# Tuning a nanobody against a JAB domain-containing protein

Target, a JAB domain-containing protein: MPQLREYLTPGEERVGFILRSGEIVEVKNVCEKPEEGFEVSGDDLLKHLPEIVGTWHTHPSGSSNLSMEDMAGFLNWPDWEHFIVGQDGVTRYVVSEGDLLVA

Starting nanobody (VHH): QVQLVESGGGLVQAGDSLRLACAASGITFLLYVMGWFRQAPGKEREYIARIMPPGGRAYYADSVKGRYTISRDNAKNTAYLQMNSLKPEDTANYYCAAKDAPLSRRPADYPIYWGQGTQVTVSS

In silico complex, binder last:
Amino acid sequence: MPQLREYLTPGEERVGFILRSGEIVEVKNVCEKPEEGFEVSGDDLLKHLPEIVGTWHTHPSGSSNLSMEDMAGFLNWPDWEHFIVGQDGVTRYVVSEGDLLVA
Amino acid sequence: QVQLVESGGGLVQAGDSLRLACAASGITFLLYVMGWFRQAPGKEREYIARIMPPGGRAYYADSVKGRYTISRDNAKNTAYLQMNSLKPEDTANYYCAAKDAPLSRRPADYPIYWGQGTQVTVSS
């Protein structure tokens, strides 16, 4: 998903979905401190839920490596692929048997 | 207000099956992890199973793996626990639990909501 690199912008983390159609959708980051993390509202998640096949978010000041904090959110949604966009590029994570793997 | 109402408990014989239901209200069910726990007298509450939104991937404690099946019906806002090959050791108060499944890099501590429990008694 190299097209996700375009979303890496300074300051705040950006977040969104990848839909079954292949469409990339950005949603509002509703995190209290959006420069340090991300949160997707329940309403935005519910609105797209039938079509979501993956998520993406950006690390404006860091790598595409998986943090402990990212793991908790991704493990809640094991059917999806999860993309992190960092200064080093884009990394894809999948849930396998309750763990996250680079794919 | 969040409510989880368990049903389906009762007195059964060893080897019998029983199906518990947990009807949820006051939550957006599609966005919640649903789970089952049990507590026997004088013991700590024991994790049994959980089922993830929305696709229903399920995880089980080793103590019940192969005998219990958790499921969810998102249209009815209801989680189920099918219990097969019941043993006297399965006698306990069974609790439904629900926890928000946020998509967040740094999730806050989300409360676990609990039902009132439904008693399952397995006689030998």

The site on the target included a loop spanning G37 to V40, a helix bearing G42, L45 and L46, and a stretch from E69 to D79. The nanobody's CDR3 lay along the loop and reached N76 and W77, CDR1 met the helix, and CDR2 covered W77 to D79. Numbering is sequential along each chain, with no antibody scheme applied.

All structures and binding outcomes here were computed, and none was measured. Each variant was compared with the template, the leading design at that point. Every replacement is in the nanobody.

## 1. P54I and P102Y

This variant ranked about level with the template. In CDR2, I54 kept the contact with target W77 and added L49. In CDR3, Y102 reached target A72 and G73 while preserving the backbone hydrogen bond to N76. The added surface brought no net benefit, and neither replacement was kept.

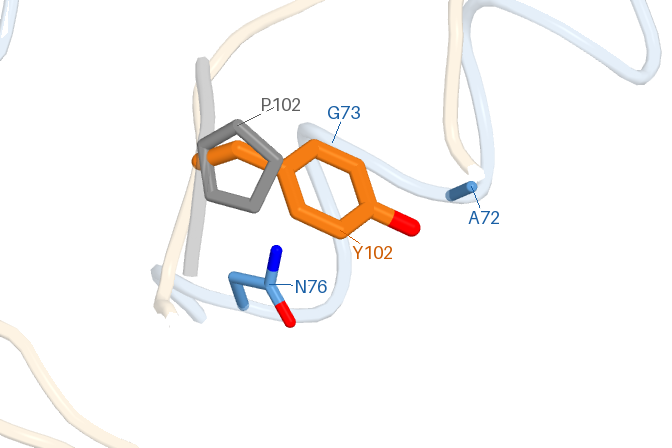
P102Y beside target A72, G73 and N76, with the old side chain gray, the new one orange and target residues blue. Throughout, dashed lines are the polar contacts of just the one model drawn; the text follows the consensus of the predictions, so the two can differ.

## 2. Y110P

Y110P ranked better and became the template. This CDR3 tyrosine had only grazed target E39, and proline made no lasting contact. Elsewhere, binder L103 gained target W77 and binder R105 gained E69. Proline restricts the backbone, so it may have helped by holding the loop in a favorable shape.

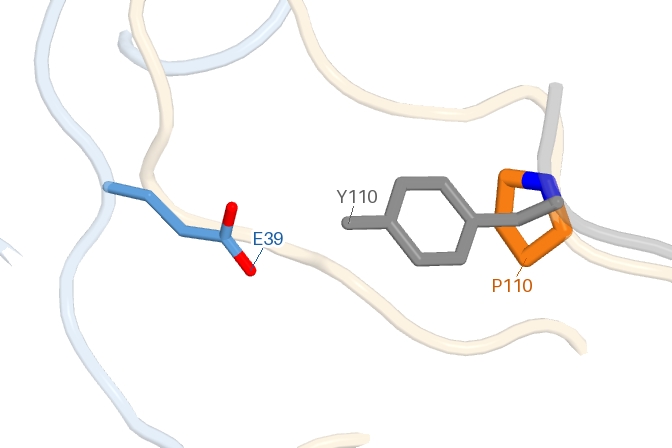
Y110P shown with target E39.

## 3. L31D and S104A

The predicted effect was strongly negative, and the pair was dropped. L31 in CDR1 had nestled against target G42, L45, L46 and W77, while S104 in CDR3 lay against E39. The variant could not be placed reliably on the target. A carboxylate in that greasy patch is a plausible cause, though S104A may have contributed.

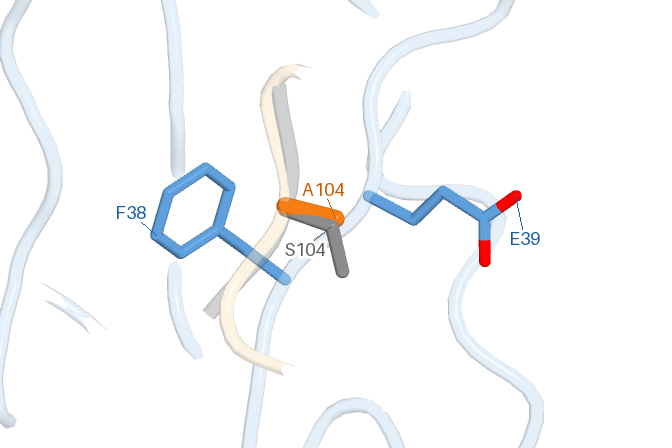
S104A shown with target F38 and E39.

## 4. G55K, A101V and P107L

These replacements ranked far worse and were discarded. In CDR2, K55 lost glycine's backbone hydrogen bond to target D79. In CDR3, V101 still touched target N76 and W77 but lost its backbone bond to W77, and neighboring P102 lost its bond to N76. L107 only brushed the target. Branched valine may have pushed the loop away, but its share of the loss was not isolated.

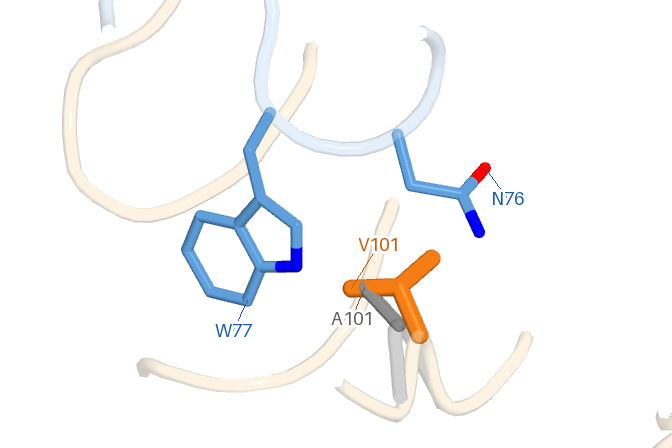
A101V shown with target N76 and W77.

## 5. L31M and P107L

This pair was predicted to weaken binding greatly, so the template stayed. M31 retained target G42 and L45 but lost L46 and W77. Neither residue at 107 held a contact, yet binder L103 lost its backbone bond to target V40 and its packing against V40 and L45. Methionine may have fitted less snugly, or removing proline may have loosened CDR3.

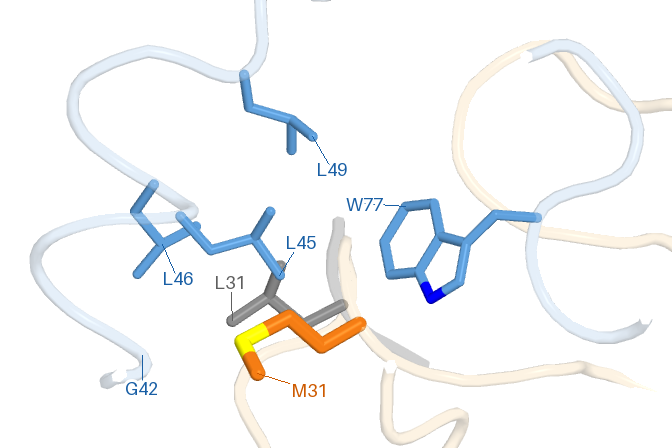
L31M shown with target G42, L45, L46, L49 and W77.

## 6. R57L, A101L and P107G

The variant ranked much worse and was set aside. R57 in CDR2 had formed a salt bridge with target D79 and hydrogen bonds to the P78 and V95 backbones. A101 had sat close against target N76 and W77. No dependable complex emerged, leaving crowding at 101, flexibility at 107 and the lost arginine as possible explanations.

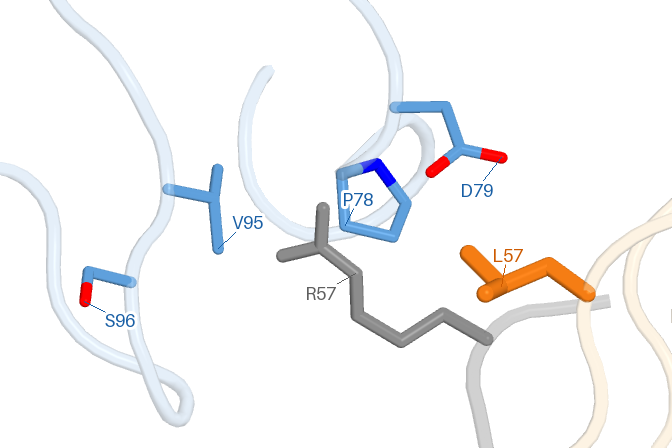
R57L shown with target P78, D79, V95 and S96.

## 7. L30V, M52T and S104W

The predicted effect was large and negative, and none was retained. The shorter V30 in CDR1 lost target L46, and T52 in CDR2 lost N76. Despite its size, W104 merely skimmed target F38, E39 and E69. Binder P102 also lost its backbone bond to N76. The interface apparently gave up close packing for bulk it could not use.

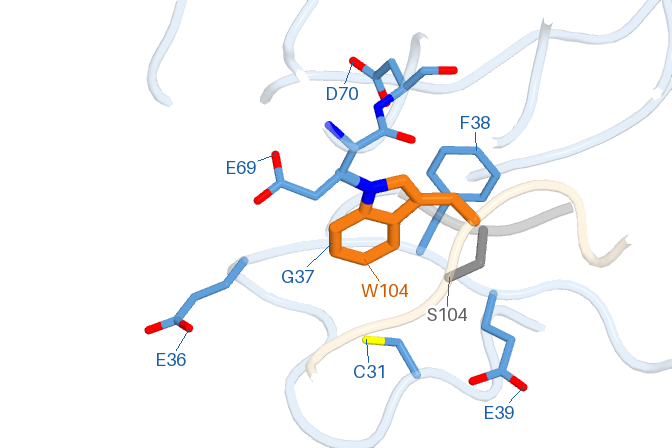
S104W shown with target C31, E36, G37, F38, E39, E69 and D70.

## 8. G56N

G56N left the ranking essentially unchanged and was not adopted here. The CDR2 glycine had hardly reached target D79, whereas asparagine rested against it and formed a hydrogen bond. Binder P54 and L103 meanwhile lost target L49 and T55, respectively, which may have offset the gain.

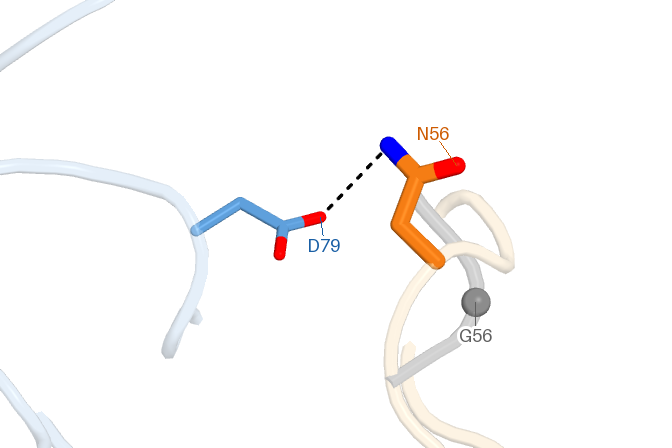
G56N shown with target D79.

## 9. Y59R and R105I

Together these ranked far worse and were rejected. Y59 in CDR2 had touched target G98. R105 in CDR3 had made salt bridges with target E13 and D70 and a backbone bond with F38. The variant's binding position was too uncertain to interpret. Branched, nonpolar isoleucine may suit these acidic surroundings poorly, but Y59R could also have been responsible.

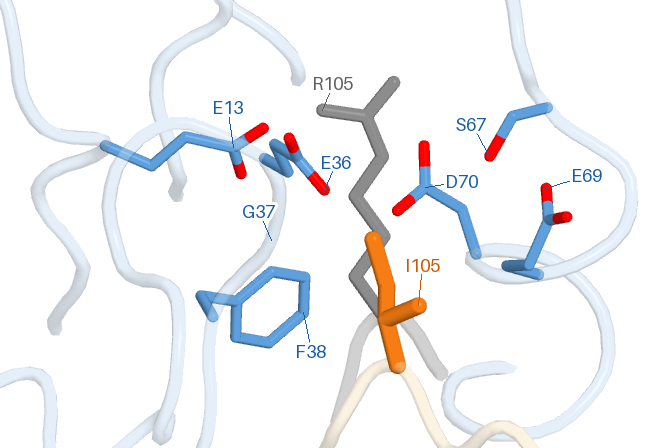
R105I shown with target E13, E36, G37, F38, S67, E69 and D70.

## 10. R105H

The predicted effect of R105H was roughly neutral, and arginine stayed. Histidine gave up the salt bridges but still lay against target G37, F38 and E69. It kept the backbone pairing with F38 and added a side-chain hydrogen bond to that backbone. The salt bridges therefore seemed dispensable when another polar residue fitted there.

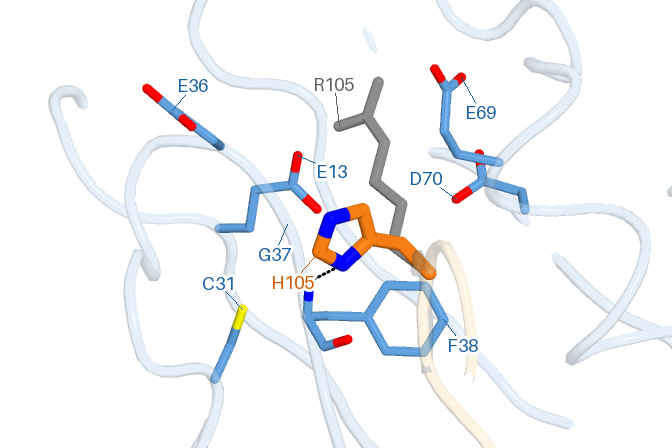
R105H shown with target E13, C31, E36, G37, F38, E69 and D70.

## 11. M52L and R105K

This variant ranked worse and was not kept. K105 retained the salt bridge to target E13, lost the one to D70 and gained a hydrogen bond to H59. L52 lost target N76, as T52 had. Since histidine managed without salt bridges at 105, suspicion leans toward M52L, although it was never tried alone.

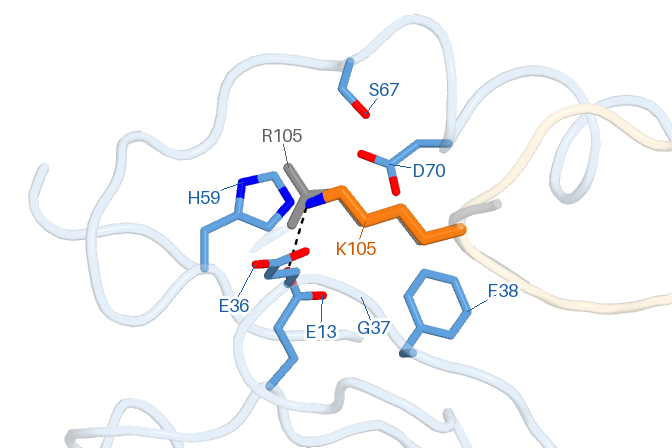
R105K shown with target E13, E36, G37, F38, H59, S67 and D70.

## 12. P54T and R57S

The pair was predicted to strengthen binding and became the template. T54 kept target W77, traded L49 for W80 and hydrogen-bonded to D79. S57 gave up arginine's salt bridge but bonded to D79 through both backbone and side chain. Short hydroxyl-bearing residues may suit this aspartate, though neither replacement can take the credit alone.

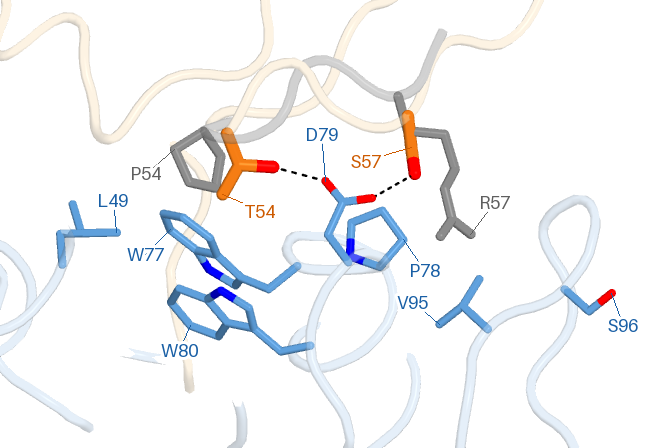
R57S and P54T shown with target L49, W77, P78, D79, W80, V95 and S96.

## 13. T28D, G56N and S57I

This combination ranked better and was carried forward. D28 in CDR1 touched target L46 as threonine had, so its contacts explained little. N56 hydrogen-bonded to target D79, while I57 exchanged serine's hydrogen bonds for packing against P78 and D79. G56N had been neutral on an earlier template, suggesting that the gain came from the other replacements or the new context.

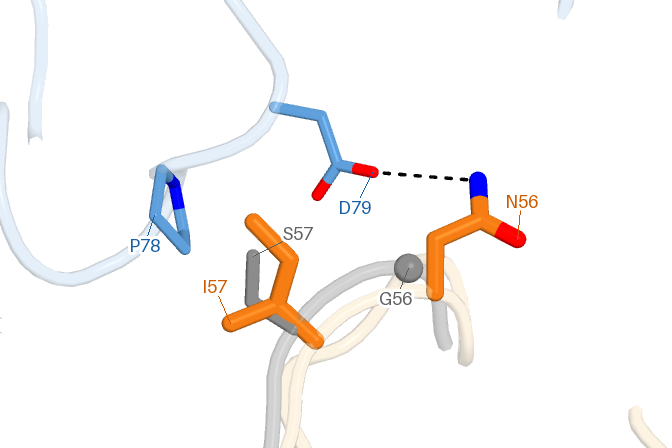
S57I and G56N shown with target P78 and D79.

## 14. P53R and L103I

The ranking fell steeply, and both were abandoned. P53 in CDR2 had leaned on target W77. L103 in CDR3 had filled a pocket lined by target F38, V40, L45, T55 and G73, pairing its backbone with V40. The modelling gave no trustworthy arrangement for the variant. Isoleucine's earlier branch point might have fitted badly, or arginine might have disrupted CDR2.

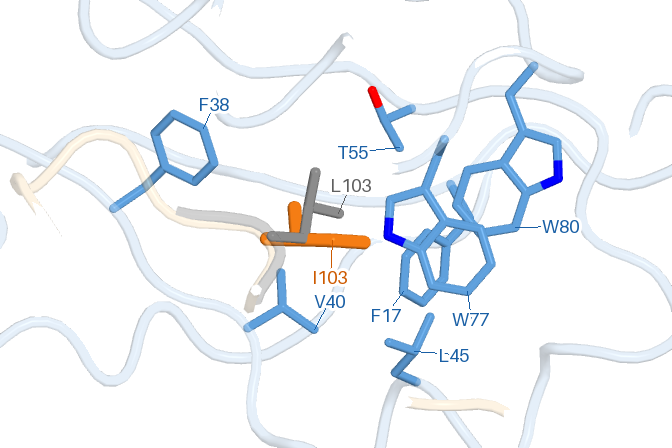
L103I shown with target F17, F38, V40, L45, T55, W77 and W80.

## 15. A101E

On its own, A101E was predicted to weaken binding sharply, so alanine remained. Glutamate gained a hydrogen bond to target N76 and kept the backbone bond to W77, but no longer packed against that tryptophan. Binder S104 also lost its bond to the target F38 backbone. Alongside the valine and leucine variants, this suggested there was little room at 101.

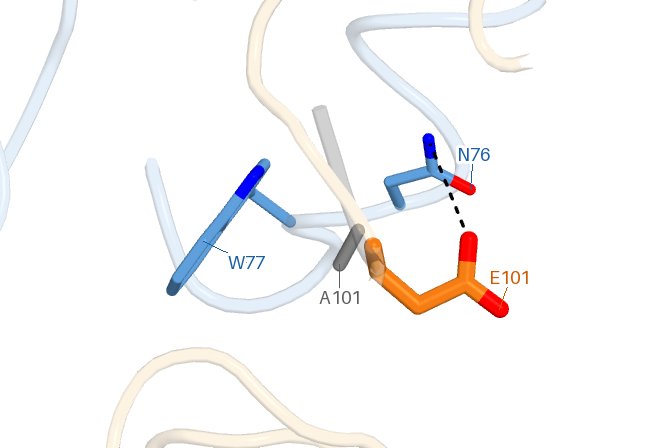
A101E shown with target N76 and W77.

## 16. R106N

R106N ranked about the same and was not taken up. In CDR3, N106 kept the contact with target E69 and added a backbone hydrogen bond to it. However, binder S104 lost its bond to target F38, and binder R105 shifted away from E13 and H59 toward E36. These changes appeared to cancel out.

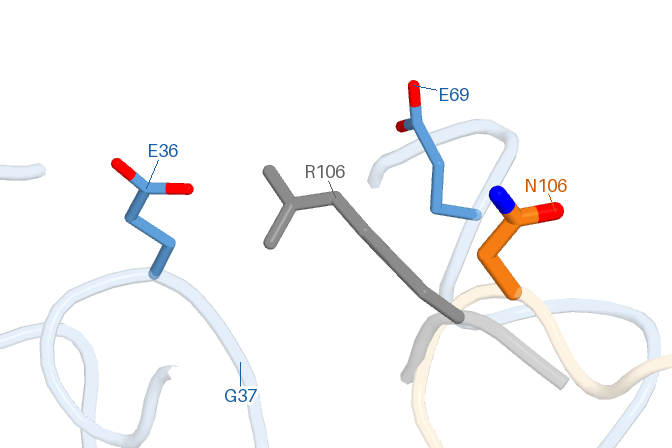
R106N shown with target E36, G37 and E69.

## The final design and what the target favors

The best design was variant 13, carrying T28D, P54T, G56N, R57I and Y110P relative to the start. It ranked far better than the starting nanobody, with a confidently predicted interface.

Final sequence: QVQLVESGGGLVQAGDSLRLACAASGIDFLLYVMGWFRQAPGKEREYIARIMPTGNIAYYADSVKGRYTISRDNAKNTAYLQMNSLKPEDTANYYCAAKDAPLSRRPADPPIYWGQGTQVTVSS

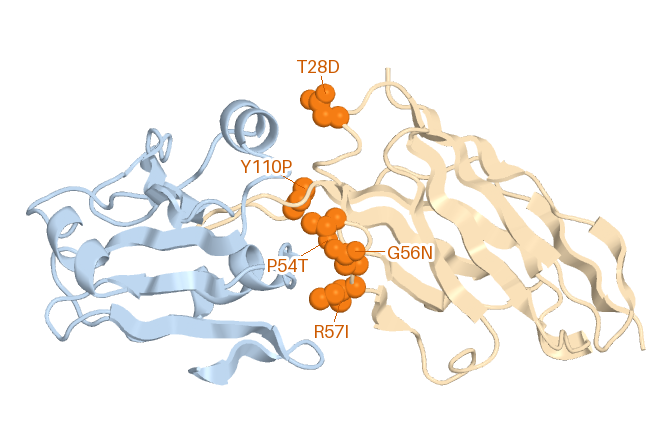
The final complex, with the target pale blue, the binder pale orange and side chains that differ from the start as orange spheres.

The predictions favored a CDR3 whose backbone bonded to target F38, V40, N76 and W77. That meant a small alanine at binder position 101, leucine in the hydrophobic pocket at 103, and a polar residue such as arginine or histidine at 105. Proline at 110 helped without a steady contact of its own.

Around this core, the favored designs kept binder L30 and L31 against the target's L46 helix, M52 against N76 and P78, and P53 against W77. Target D79 was well served by neutral hydrogen-bond donors at 54 and 56, with isoleucine packing alongside at 57.

The clearest thing to avoid was glutamate at 101, and other larger residues there also looked unpromising. Replacing binder L31, M52, L103, S104 or P107 always came with a worse ranking, though only in combinations. Added bulk or an extra hydrogen bond was no guarantee of stronger predicted binding.